The binder, an antibody Fv, covered a stretch of strands and loops on a lipoyl-binding domain-containing protein from Bacillales, where nonpolar side chains lay among acidic residues and asparagines. All structures and binding outcomes here were computed, and none was measured.

Target: MFEELITSPYNGVVQQVLVKEHVRIYEWEPLFMIKNDNGELLPVKVGVSGEIQSLEVQEGDNVIPGMVLAYVKEELVVSACD

Starting design: VH: EVQLVQSGPELKKPGASVKVSCKASGYTFTFYAINWVRQAPGQGLEWMGWISVLERYPTYADDFKGRFVFSLDTSVSTAYLQISSLKAEDTAVYYCERFGRGSNWGQGTLVTVSS VL: DIQVTQSPSSLSASVGDRVTITCITSTDIRSQLNWYQQKPGKVPKLLISGASYLKPGVPSRFSGSGSGTDFTLTISSLQPEDVATYYCLQLYGSSWTFGQGTKVEIK

The predicted pose of the binder on its target:
Amino acid sequence: MFEELITSPYNGVVQQVLVKEHVRIYEWEPLFMIKNDNGELLPVKVGVSGEIQSLEVQEGDNVIPGMVLAYVKEELVVSACD
Amino acid sequence: EVQLVQSGPELKKPGASVKVSCKASGYTFTFYAINWVRQAPGQGLEWMGWISVLERYPTYADDFKGRFVFSLDTSVSTAYLQISSLKAEDTAVYYCERFGRGSNWGQGTLVTVSS
Amino acid sequence: DIQVTQSPSSLSASVGDRVTITCITSTDIRSQLNWYQQKPGKVPKLLISGASYLKPGVPSRFSGSGSGTDFTLTISSLQPEDVATYYCLQLYGSSWTFGQGTKVEIK
Repeated sequence: MFEELITSPYNGVVQQVLVKEHVRIYEWEPLFMIKNDNGELLPVKVGVSGEIQSLEVQEGDNVIPGMVLAYVKEELVVSACD
Repeated sequence: EVQLVQSGPELKKPGASVKVSCKASGYTFTFYAINWVRQAPGQGLEWMGWISVLERYPTYADDFKGRFVFSLDTSVSTAYLQISSLKAEDTAVYYCERFGRGSNWGQGTLVTVSS
Repeated sequence: DIQVTQSPSSLSASVGDRVTITCITSTDIRSQLNWYQQKPGKVPKLLISGASYLKPGVPSRFSGSGSGTDFTLTISSLQPEDVATYYCLQLYGSSWTFGQGTKVEIK
């Protein structure tokens, strides 16, 4: 079982939080929308599926690059395609 | 519950050094940055800089580049502010703040510099 | 550095009055502005982030507006417990600046 820290790549403001604690997420679904310093609204996505273990930000929170947005416990499916 | 507990007041002479501690609890210390803010007696708030705990990287306001150093000990969830070559104008209350989520401030540390 | 001019420096108003505090920045900071309250003898408290996001637990009589260079904190109906000094913080990029503060008192 893998653990993943989802960090902000941007300096800006959390515009939307699209997930909740203990919710399953799927690869490349948007998890957060962040308005960066240029006023651009950008998604934060990850290439893993799993469950949100903690949600570290709310809408309106200030972020800088490297701040943690969420902590995810990746669920590995037993599969020949791993 | 999120708490930031700072070290006690300091009385120093010009030229000395001081190290203020800020011990965090109730959250994962490496997930947030720590902001440092000072307030001279009777004056407004002054932003000193922040330190990214995960990246272990400080950013200083221009007026605080030099004698002011932010550091961390993640094994005890503690941030530090060290001020060298103390001057009378360094007399102030020094606050740490968990940056990002909520409103979580240390109680402040009064540093008094007098001859 | 980005300059921040906060006005007024102080004000005195009656309970129930609408109070408006402004911050003007020297350059466009988009919406990268926080508002803080500091009651006498207390630590600062974050009221509003991102110019207009009211933080949990902050009374709804507080609101923030503006973008670019002109920002406003409004108290729709001043209460006795709102006696404090209010600060804006511009946090655009990596060089942040507090306004000088606005002291609010009850007549």

Numbering runs sequentially along each chain, without an antibody scheme. Binder residues are marked heavy or light, and all others are the target's. The starting design served as the first lead.

The first candidate put serine in place of heavy Phe99 and tryptophan in place of heavy Gly100, both in CDR-H3. The phenylalanine had rested against Asn62 and Met67, while the glycine grazed those two and Asp61. Predicted affinity was severely compromised. The model could not place the binder reliably, perhaps because one mutation emptied a packed site while the other crowded its neighbor.

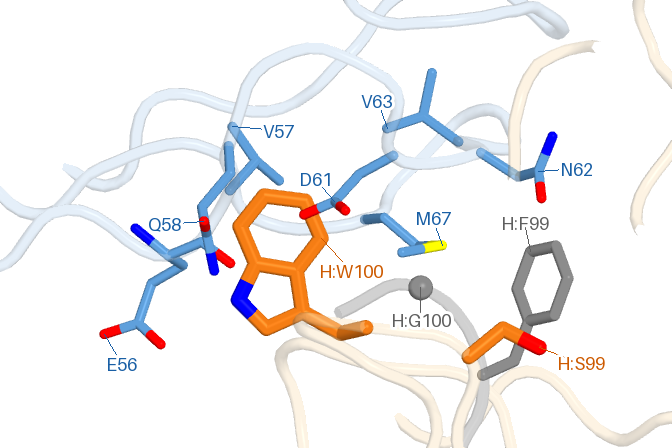
Heavy Ser99 and heavy Trp100 (orange) are laid onto the earlier pose, with the old residues gray and target Asp61, Asn62 and Met67 blue. Throughout, dashed lines are the polar contacts of just the one model drawn; the description keeps to bonds found in a majority of the models.

Next came histidine in place of heavy Phe31 (CDR-H1) and arginine in place of light Lys55 (CDR-L2). The phenylalanine had touched Leu5, Glu56 and Val68, and the lysine had formed a salt bridge with Asp61. The pair shifted predicted binding unfavorably. Arginine kept the bridge and added a hydrogen bond to the Gly60 backbone. Histidine preserved a backbone bond with Val68 but lost Glu56, so poorer packing by the smaller, polar ring was a plausible cause.

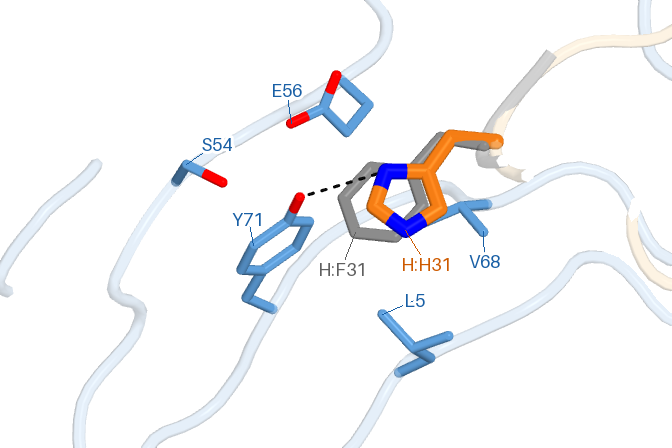
Histidine in place of heavy Phe31, with target Leu5, Glu56 and Val68.

Serine in place of light Lys55, the partner of Asp61, was combined with phenylalanine in place of light Leu91, which lay against Asn62 from CDR-L3. This pushed computed binding sharply downward. No dependable complex emerged. Serine could not supply a salt bridge, and the ring may have been too bulky.

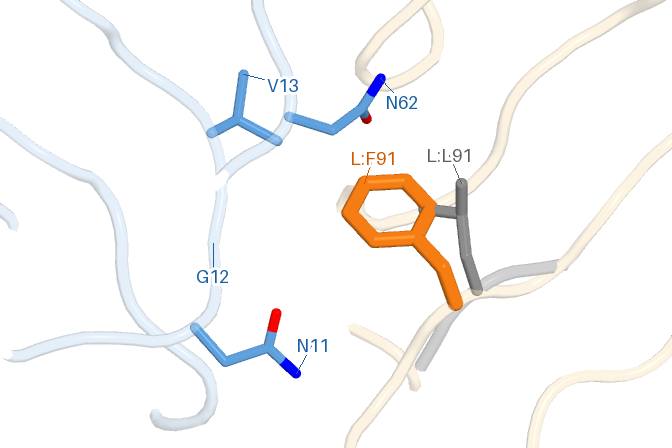
Phenylalanine in place of light Leu91, with target Val13 and Asn62.

Another candidate had leucine in place of heavy Phe31, the ring on Leu5, Glu56 and Val68, and lysine in place of light Gly50 (CDR-L2), which skimmed Val13, Gly60 and Asn62. It was predicted to hold on far more loosely than the current lead. Its position was uncertain, leaving no contacts to explain the loss.

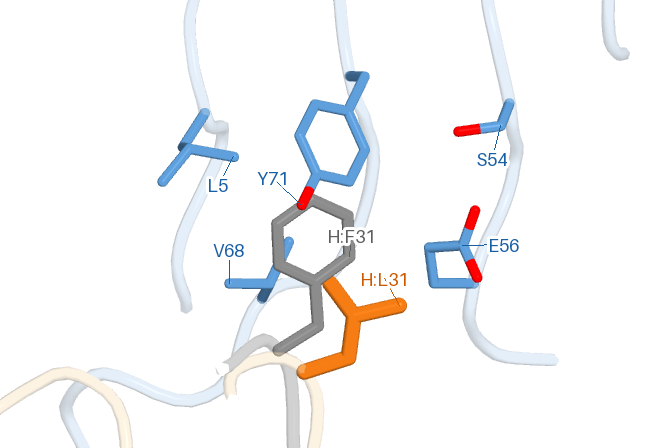
Leucine in place of heavy Phe31, with target Leu5, Glu56 and Val68.

Methionine in place of heavy Phe99 and isoleucine in place of light Leu91 changed two residues that pressed on Asn62. Modelled affinity was badly compromised. Methionine lay on Ile64 and Met67, isoleucine only brushed Val13 and Asn62, and light Gln32 lost its hydrogen bond to Asp37. Shape around Asn62 apparently mattered, since both replacements were still nonpolar.

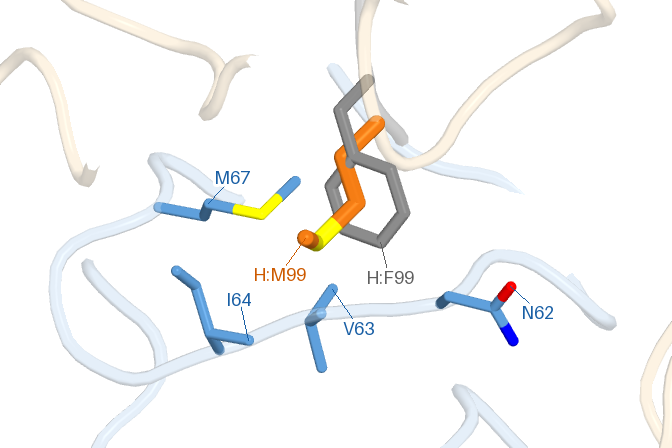
Methionine in place of heavy Phe99, with target Asn62, Ile64 and Met67.

Proline went in place of heavy Arg101 (CDR-H3), and threonine in place of light Tyr53 (CDR-L2). The arginine had bonded to the Leu55 backbone and touched Glu56 and Asp61, while the tyrosine had covered Val13, Glu59 and Gly60 and bonded to Gln15. Predicted binding shifted very unfavorably. Proline retained only Asp61 and threonine only Gly60, suggesting that the shorter side chains lacked reach.

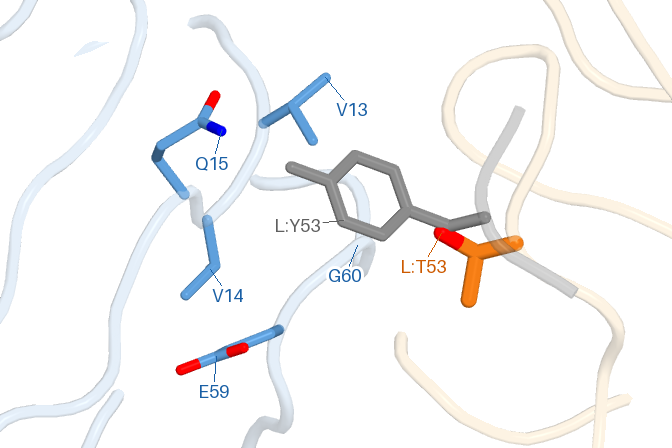
Threonine in place of light Tyr53, with target Val13, Gln15 and Gly60.

Asparagine in place of heavy Phe31 accompanied tyrosine in place of heavy Phe99, altering the ring on Leu5, Glu56 and Val68 and the ring on Asn62 and Met67. Together they drove computed binding steeply downward. The model found no convincing arrangement, possibly because both mutations brought polar groups to largely nonpolar contacts.

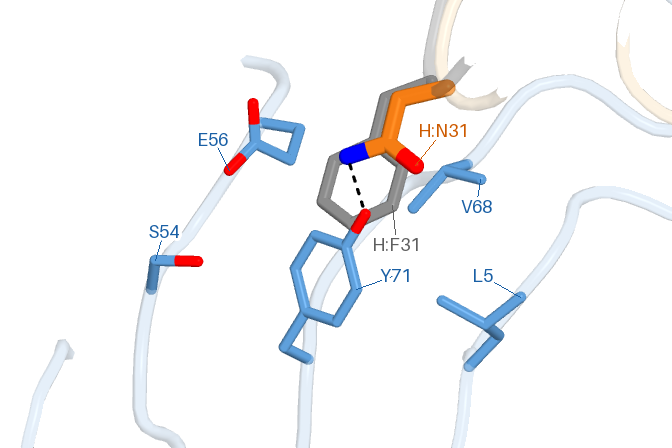
Asparagine in place of heavy Phe31, with target Leu5, Glu56 and Val68.

Aspartate in place of heavy Gly100, which sat near Asp61, Asn62 and Met67, was paired with serine in place of light Lys55, which bridged to Asp61. The binder was expected to grip much more loosely than the current lead. It could not be placed with confidence, but adding an acid and removing a base near Asp61 probably created repulsion.

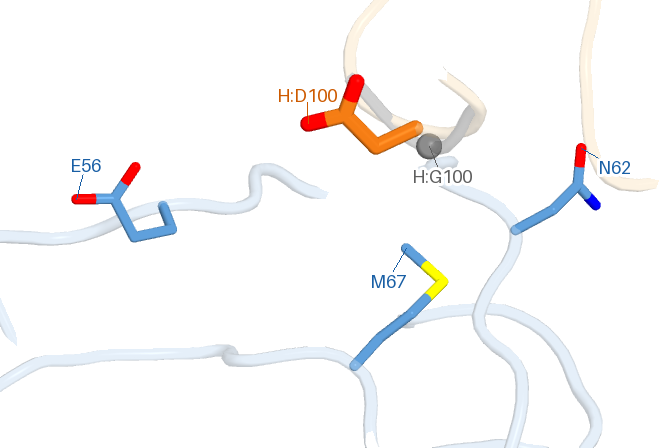
Aspartate in place of heavy Gly100, with target Glu56, Asn62 and Met67.

In CDR-L1, serine went in place of light Arg30 and arginine in place of light Gln32. The old arginine had grazed Asp37, Asn38 and Gly39, while the glutamine touched Gly12 and hydrogen-bonded to Asp37. Predicted affinity improved, and this candidate became the current lead. The new arginine made a salt bridge with Asp37 and bonded to Asn62 and the Gly12 backbone, while serine made only glancing contact. Light Tyr92 gained a bond to Asn38, and light Gly93 lost one to Asn11. The added polar contacts may have helped, though neither mutation was tested alone.

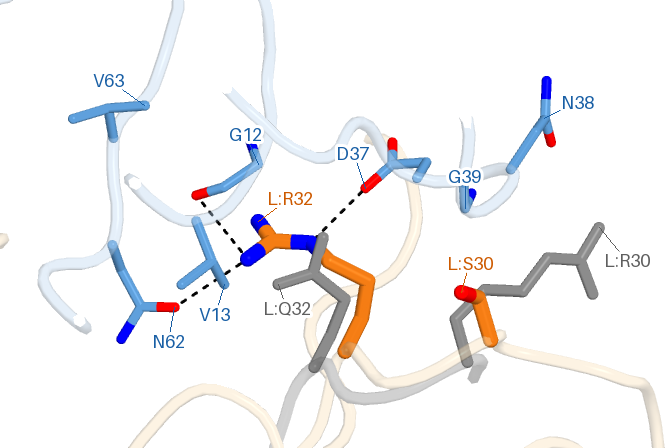
Light Ser30 and light Arg32 after mutation, with target Gly12, Asp37 and Asn62.

The next candidate carried histidine in place of heavy Glu55 (CDR-H2), which lay on Gly66, and methionine in place of light Gly50, which skimmed Val13 and Asn62. In the current lead, these shifted modelled binding unfavorably. Methionine reached Val13 and Lys35, but histidine scarcely met Gly66, light Tyr53 left Val13, and light Asn34 lost its bond to Asn62. The added bulk may have displaced useful neighbors.

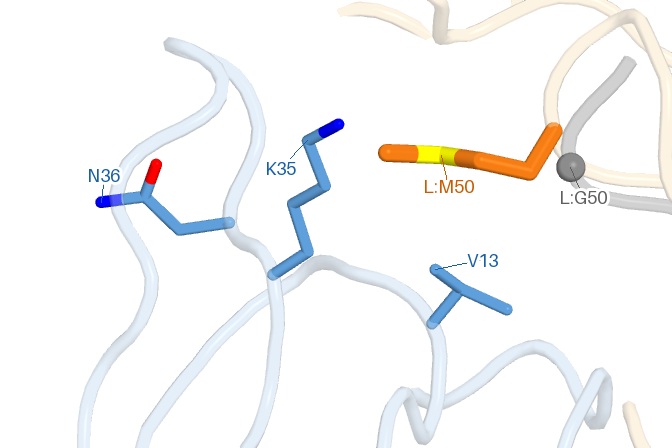
Methionine in place of light Gly50, with target Val13 and Lys35.

Aspartate was tried in place of both heavy Phe31, on Leu5, Glu56 and Val68, and light Tyr92 (CDR-L3), which touched Asp37 and bonded to Asn38. That sent predicted binding far downward. The heavy aspartate gained a bond to Tyr71 but lost Leu5 and sat near Glu56, while the light one sat against Asp37. Like charges probably repelled at both sites.

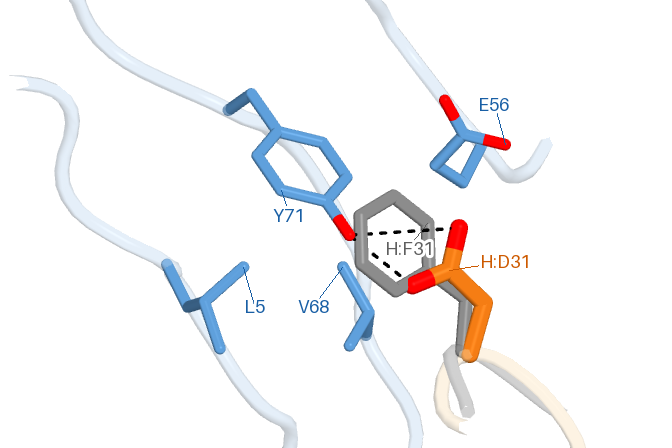
Aspartate in place of heavy Phe31, with target Glu56, Val68 and Tyr71.

Tyrosine went in place of both heavy Gly102 (CDR-H3), which had no stable target contact, and light Ser30, which brushed Lys35 through Gly39. The modelled hold was looser than the current lead's. The heavy tyrosine found no lasting partner, while the light one lay against Asp37 and Asn38. Heavy Phe99 lost Ile64 but heavy Arg101 gained Val57 and Gln58, so the contacts gave no clear explanation.

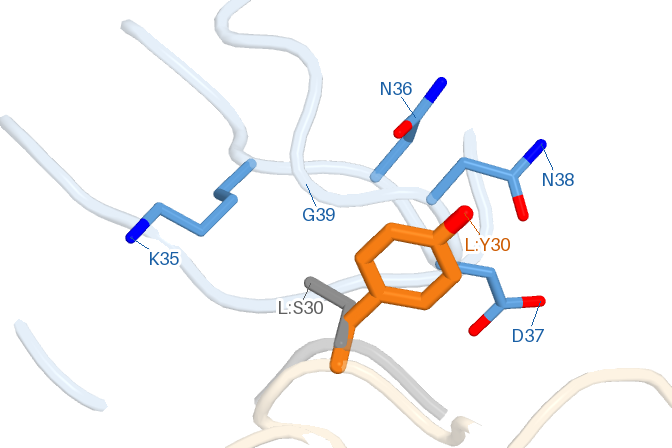
Tyrosine in place of light Ser30, with target Asp37 and Asn38.

Leucine in place of heavy Phe99, whose ring now spanned Asn62, Val63, Ile64 and Met67, came with lysine in place of light Tyr92, the partner of Asp37 and Asn38. Predicted affinity was essentially unaltered, and the current lead stayed. Leucine kept Ile64 and Met67, and lysine touched Asp37. Leucine may have been an adequate substitute, or a positive charge near Asp37 may have offset lost packing.

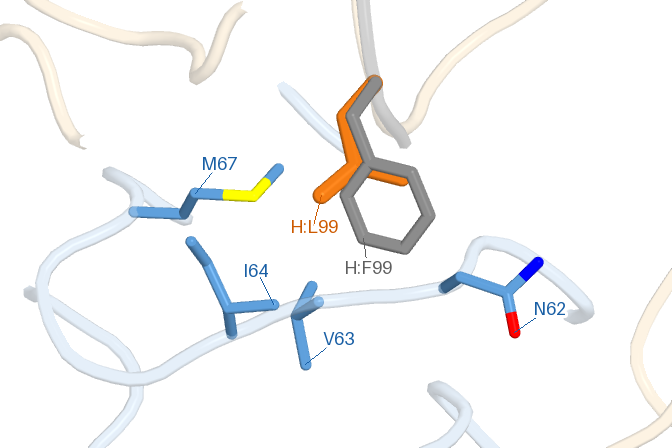
Leucine in place of heavy Phe99, with target Asn62, Ile64 and Met67.

Leucine in place of heavy Ala33 (CDR-H1) and tyrosine in place of heavy Phe99 enlarged two residues that shared Ile64 and Met67. Computed binding took a strongly unfavorable turn. Leucine kept both contacts, but tyrosine held only Asn62, and heavy Phe31 lost its backbone bond to Val68. Overfilling this space seemed a likely cause.

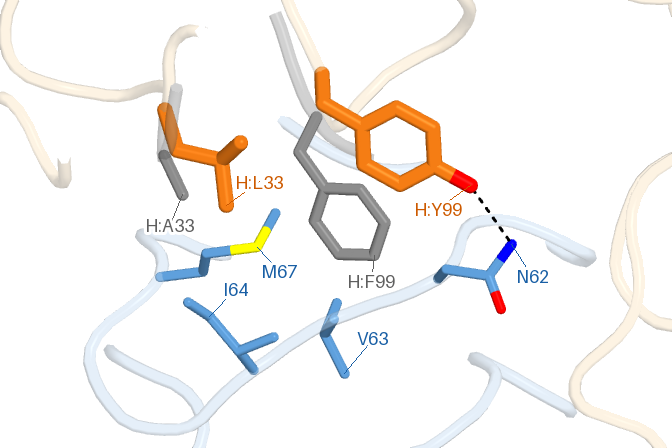
Heavy Leu33 and heavy Tyr99 after mutation, with target Asn62, Ile64 and Met67.

Glutamine went in place of heavy Tyr32 (CDR-H1), which bonded to the side chain and backbone of Glu56, and isoleucine in place of light Ser49, a framework residue bonded to the Gly60 backbone. These pushed expected binding sharply downward. Glutamine only grazed Glu56 and Met67, and isoleucine leaned on Val13, which light Tyr53 no longer covered. The lost hydrogen bonds, including that of light Asn34 to Asn62, probably contributed.

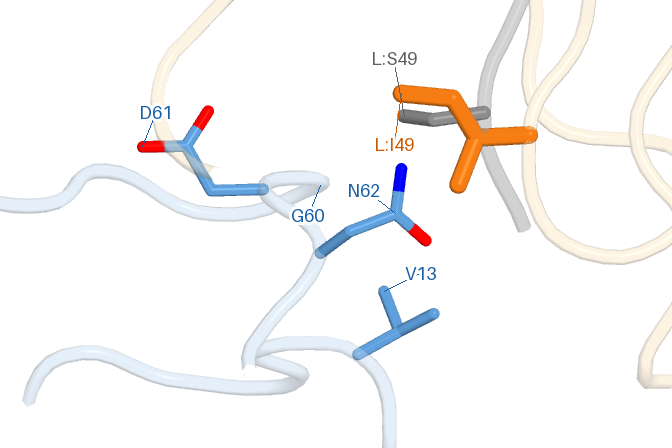
Isoleucine in place of light Ser49, with target Val13 and Gly60.

Tyrosine in place of heavy Leu54 (CDR-H2), which touched Leu5, was joined by glutamate in place of heavy Gly100, near Asp61, Asn62 and Met67. The binder was predicted to hold on more loosely than the current lead. Tyrosine reached Leu5 and Thr7, and glutamate bonded to Asn62 but lay close to Asp61, against which heavy Arg101 no longer packed. Repulsion may have outweighed the new contacts.

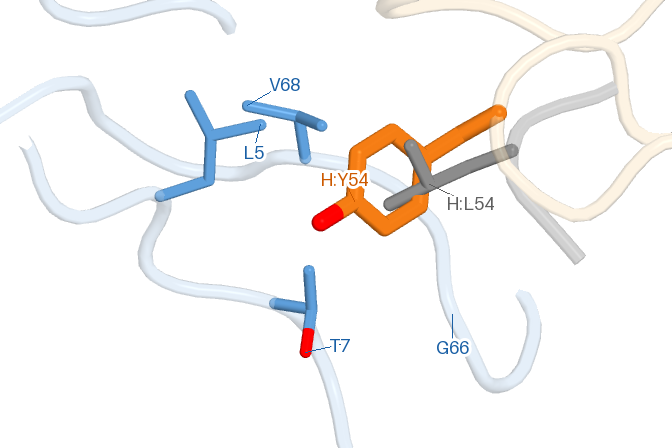
Tyrosine in place of heavy Leu54, with target Leu5 and Thr7.

Valine went in place of heavy Ser52 (CDR-H2), which grazed Pro65, and proline in place of light Arg32, the partner of Gly12, Asp37 and Asn62. Predicted affinity improved, and both mutations were kept. Valine settled against Ile64 and Gly66, proline rested on Asp37, and light Gly93 regained its backbone bond to Asn11. New nonpolar packing, perhaps with a stiffer CDR-L1, may have outweighed the lost salt bridge and hydrogen bonds, though the two effects were not separated.

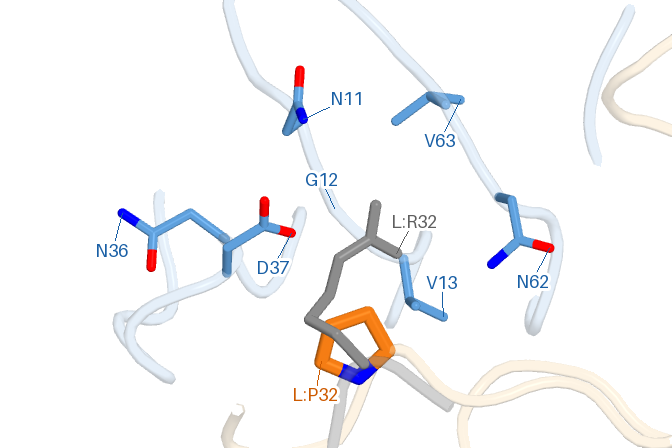
Proline in place of light Arg32, with target Asn11, Gly12 and Asp37.

That candidate was the best overall, with far better predicted binding than the start. It carried valine in place of heavy Ser52, serine in place of light Arg30 and proline in place of the original light Gln32.

Final design: VH: EVQLVQSGPELKKPGASVKVSCKASGYTFTFYAINWVRQAPGQGLEWMGWIVVLERYPTYADDFKGRFVFSLDTSVSTAYLQISSLKAEDTAVYYCERFGRGSNWGQGTLVTVSS VL: DIQVTQSPSSLSASVGDRVTITCITSTDISSPLNWYQQKPGKVPKLLISGASYLKPGVPSRFSGSGSGTDFTLTISSLQPEDVATYYCLQLYGSSWTFGQGTKVEIK

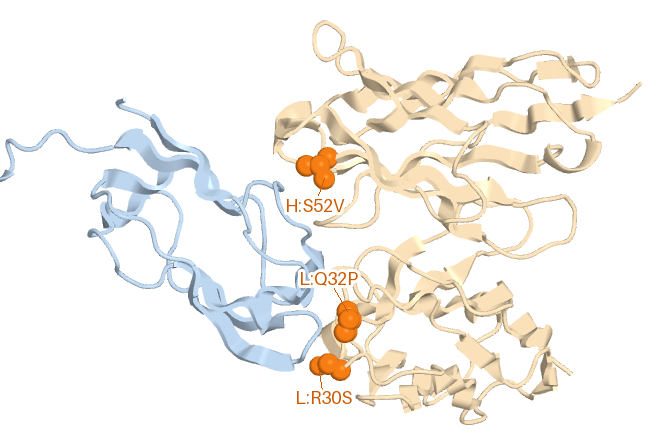
The whole final complex, with the target pale blue, the binder pale orange and side chains that differ from the start as orange spheres.

Because mutations came in pairs, preferences at single positions remained inferences. The predictions favored phenylalanine at heavy 31, over Leu5 and Val68, and closely fitted nonpolar side chains around Ile64 and Met67: heavy Ala33, heavy Val52 and heavy Phe99, beside the unvaried heavy Trp50 and light Trp96. Leucine at heavy 99 was tolerated in one pairing.

On the polar surface, they favored hydrogen bond donors and positive charge: heavy Tyr32 at Glu56, heavy Arg101 and light Lys55 at Asp61, light Ser49 at Gly60, light Tyr53 at Gln15, and light Asn34 at Asn62, with light Leu91 packed alongside. Near Asp37, proline at light 32 served without a salt bridge. The predictions disfavored candidates that put acids near Asp37, Glu56 or Asp61, shortened hydrogen-bonding side chains such as heavy Tyr32 and heavy Arg101, or added bulk at heavy Gly100 or light Gly50.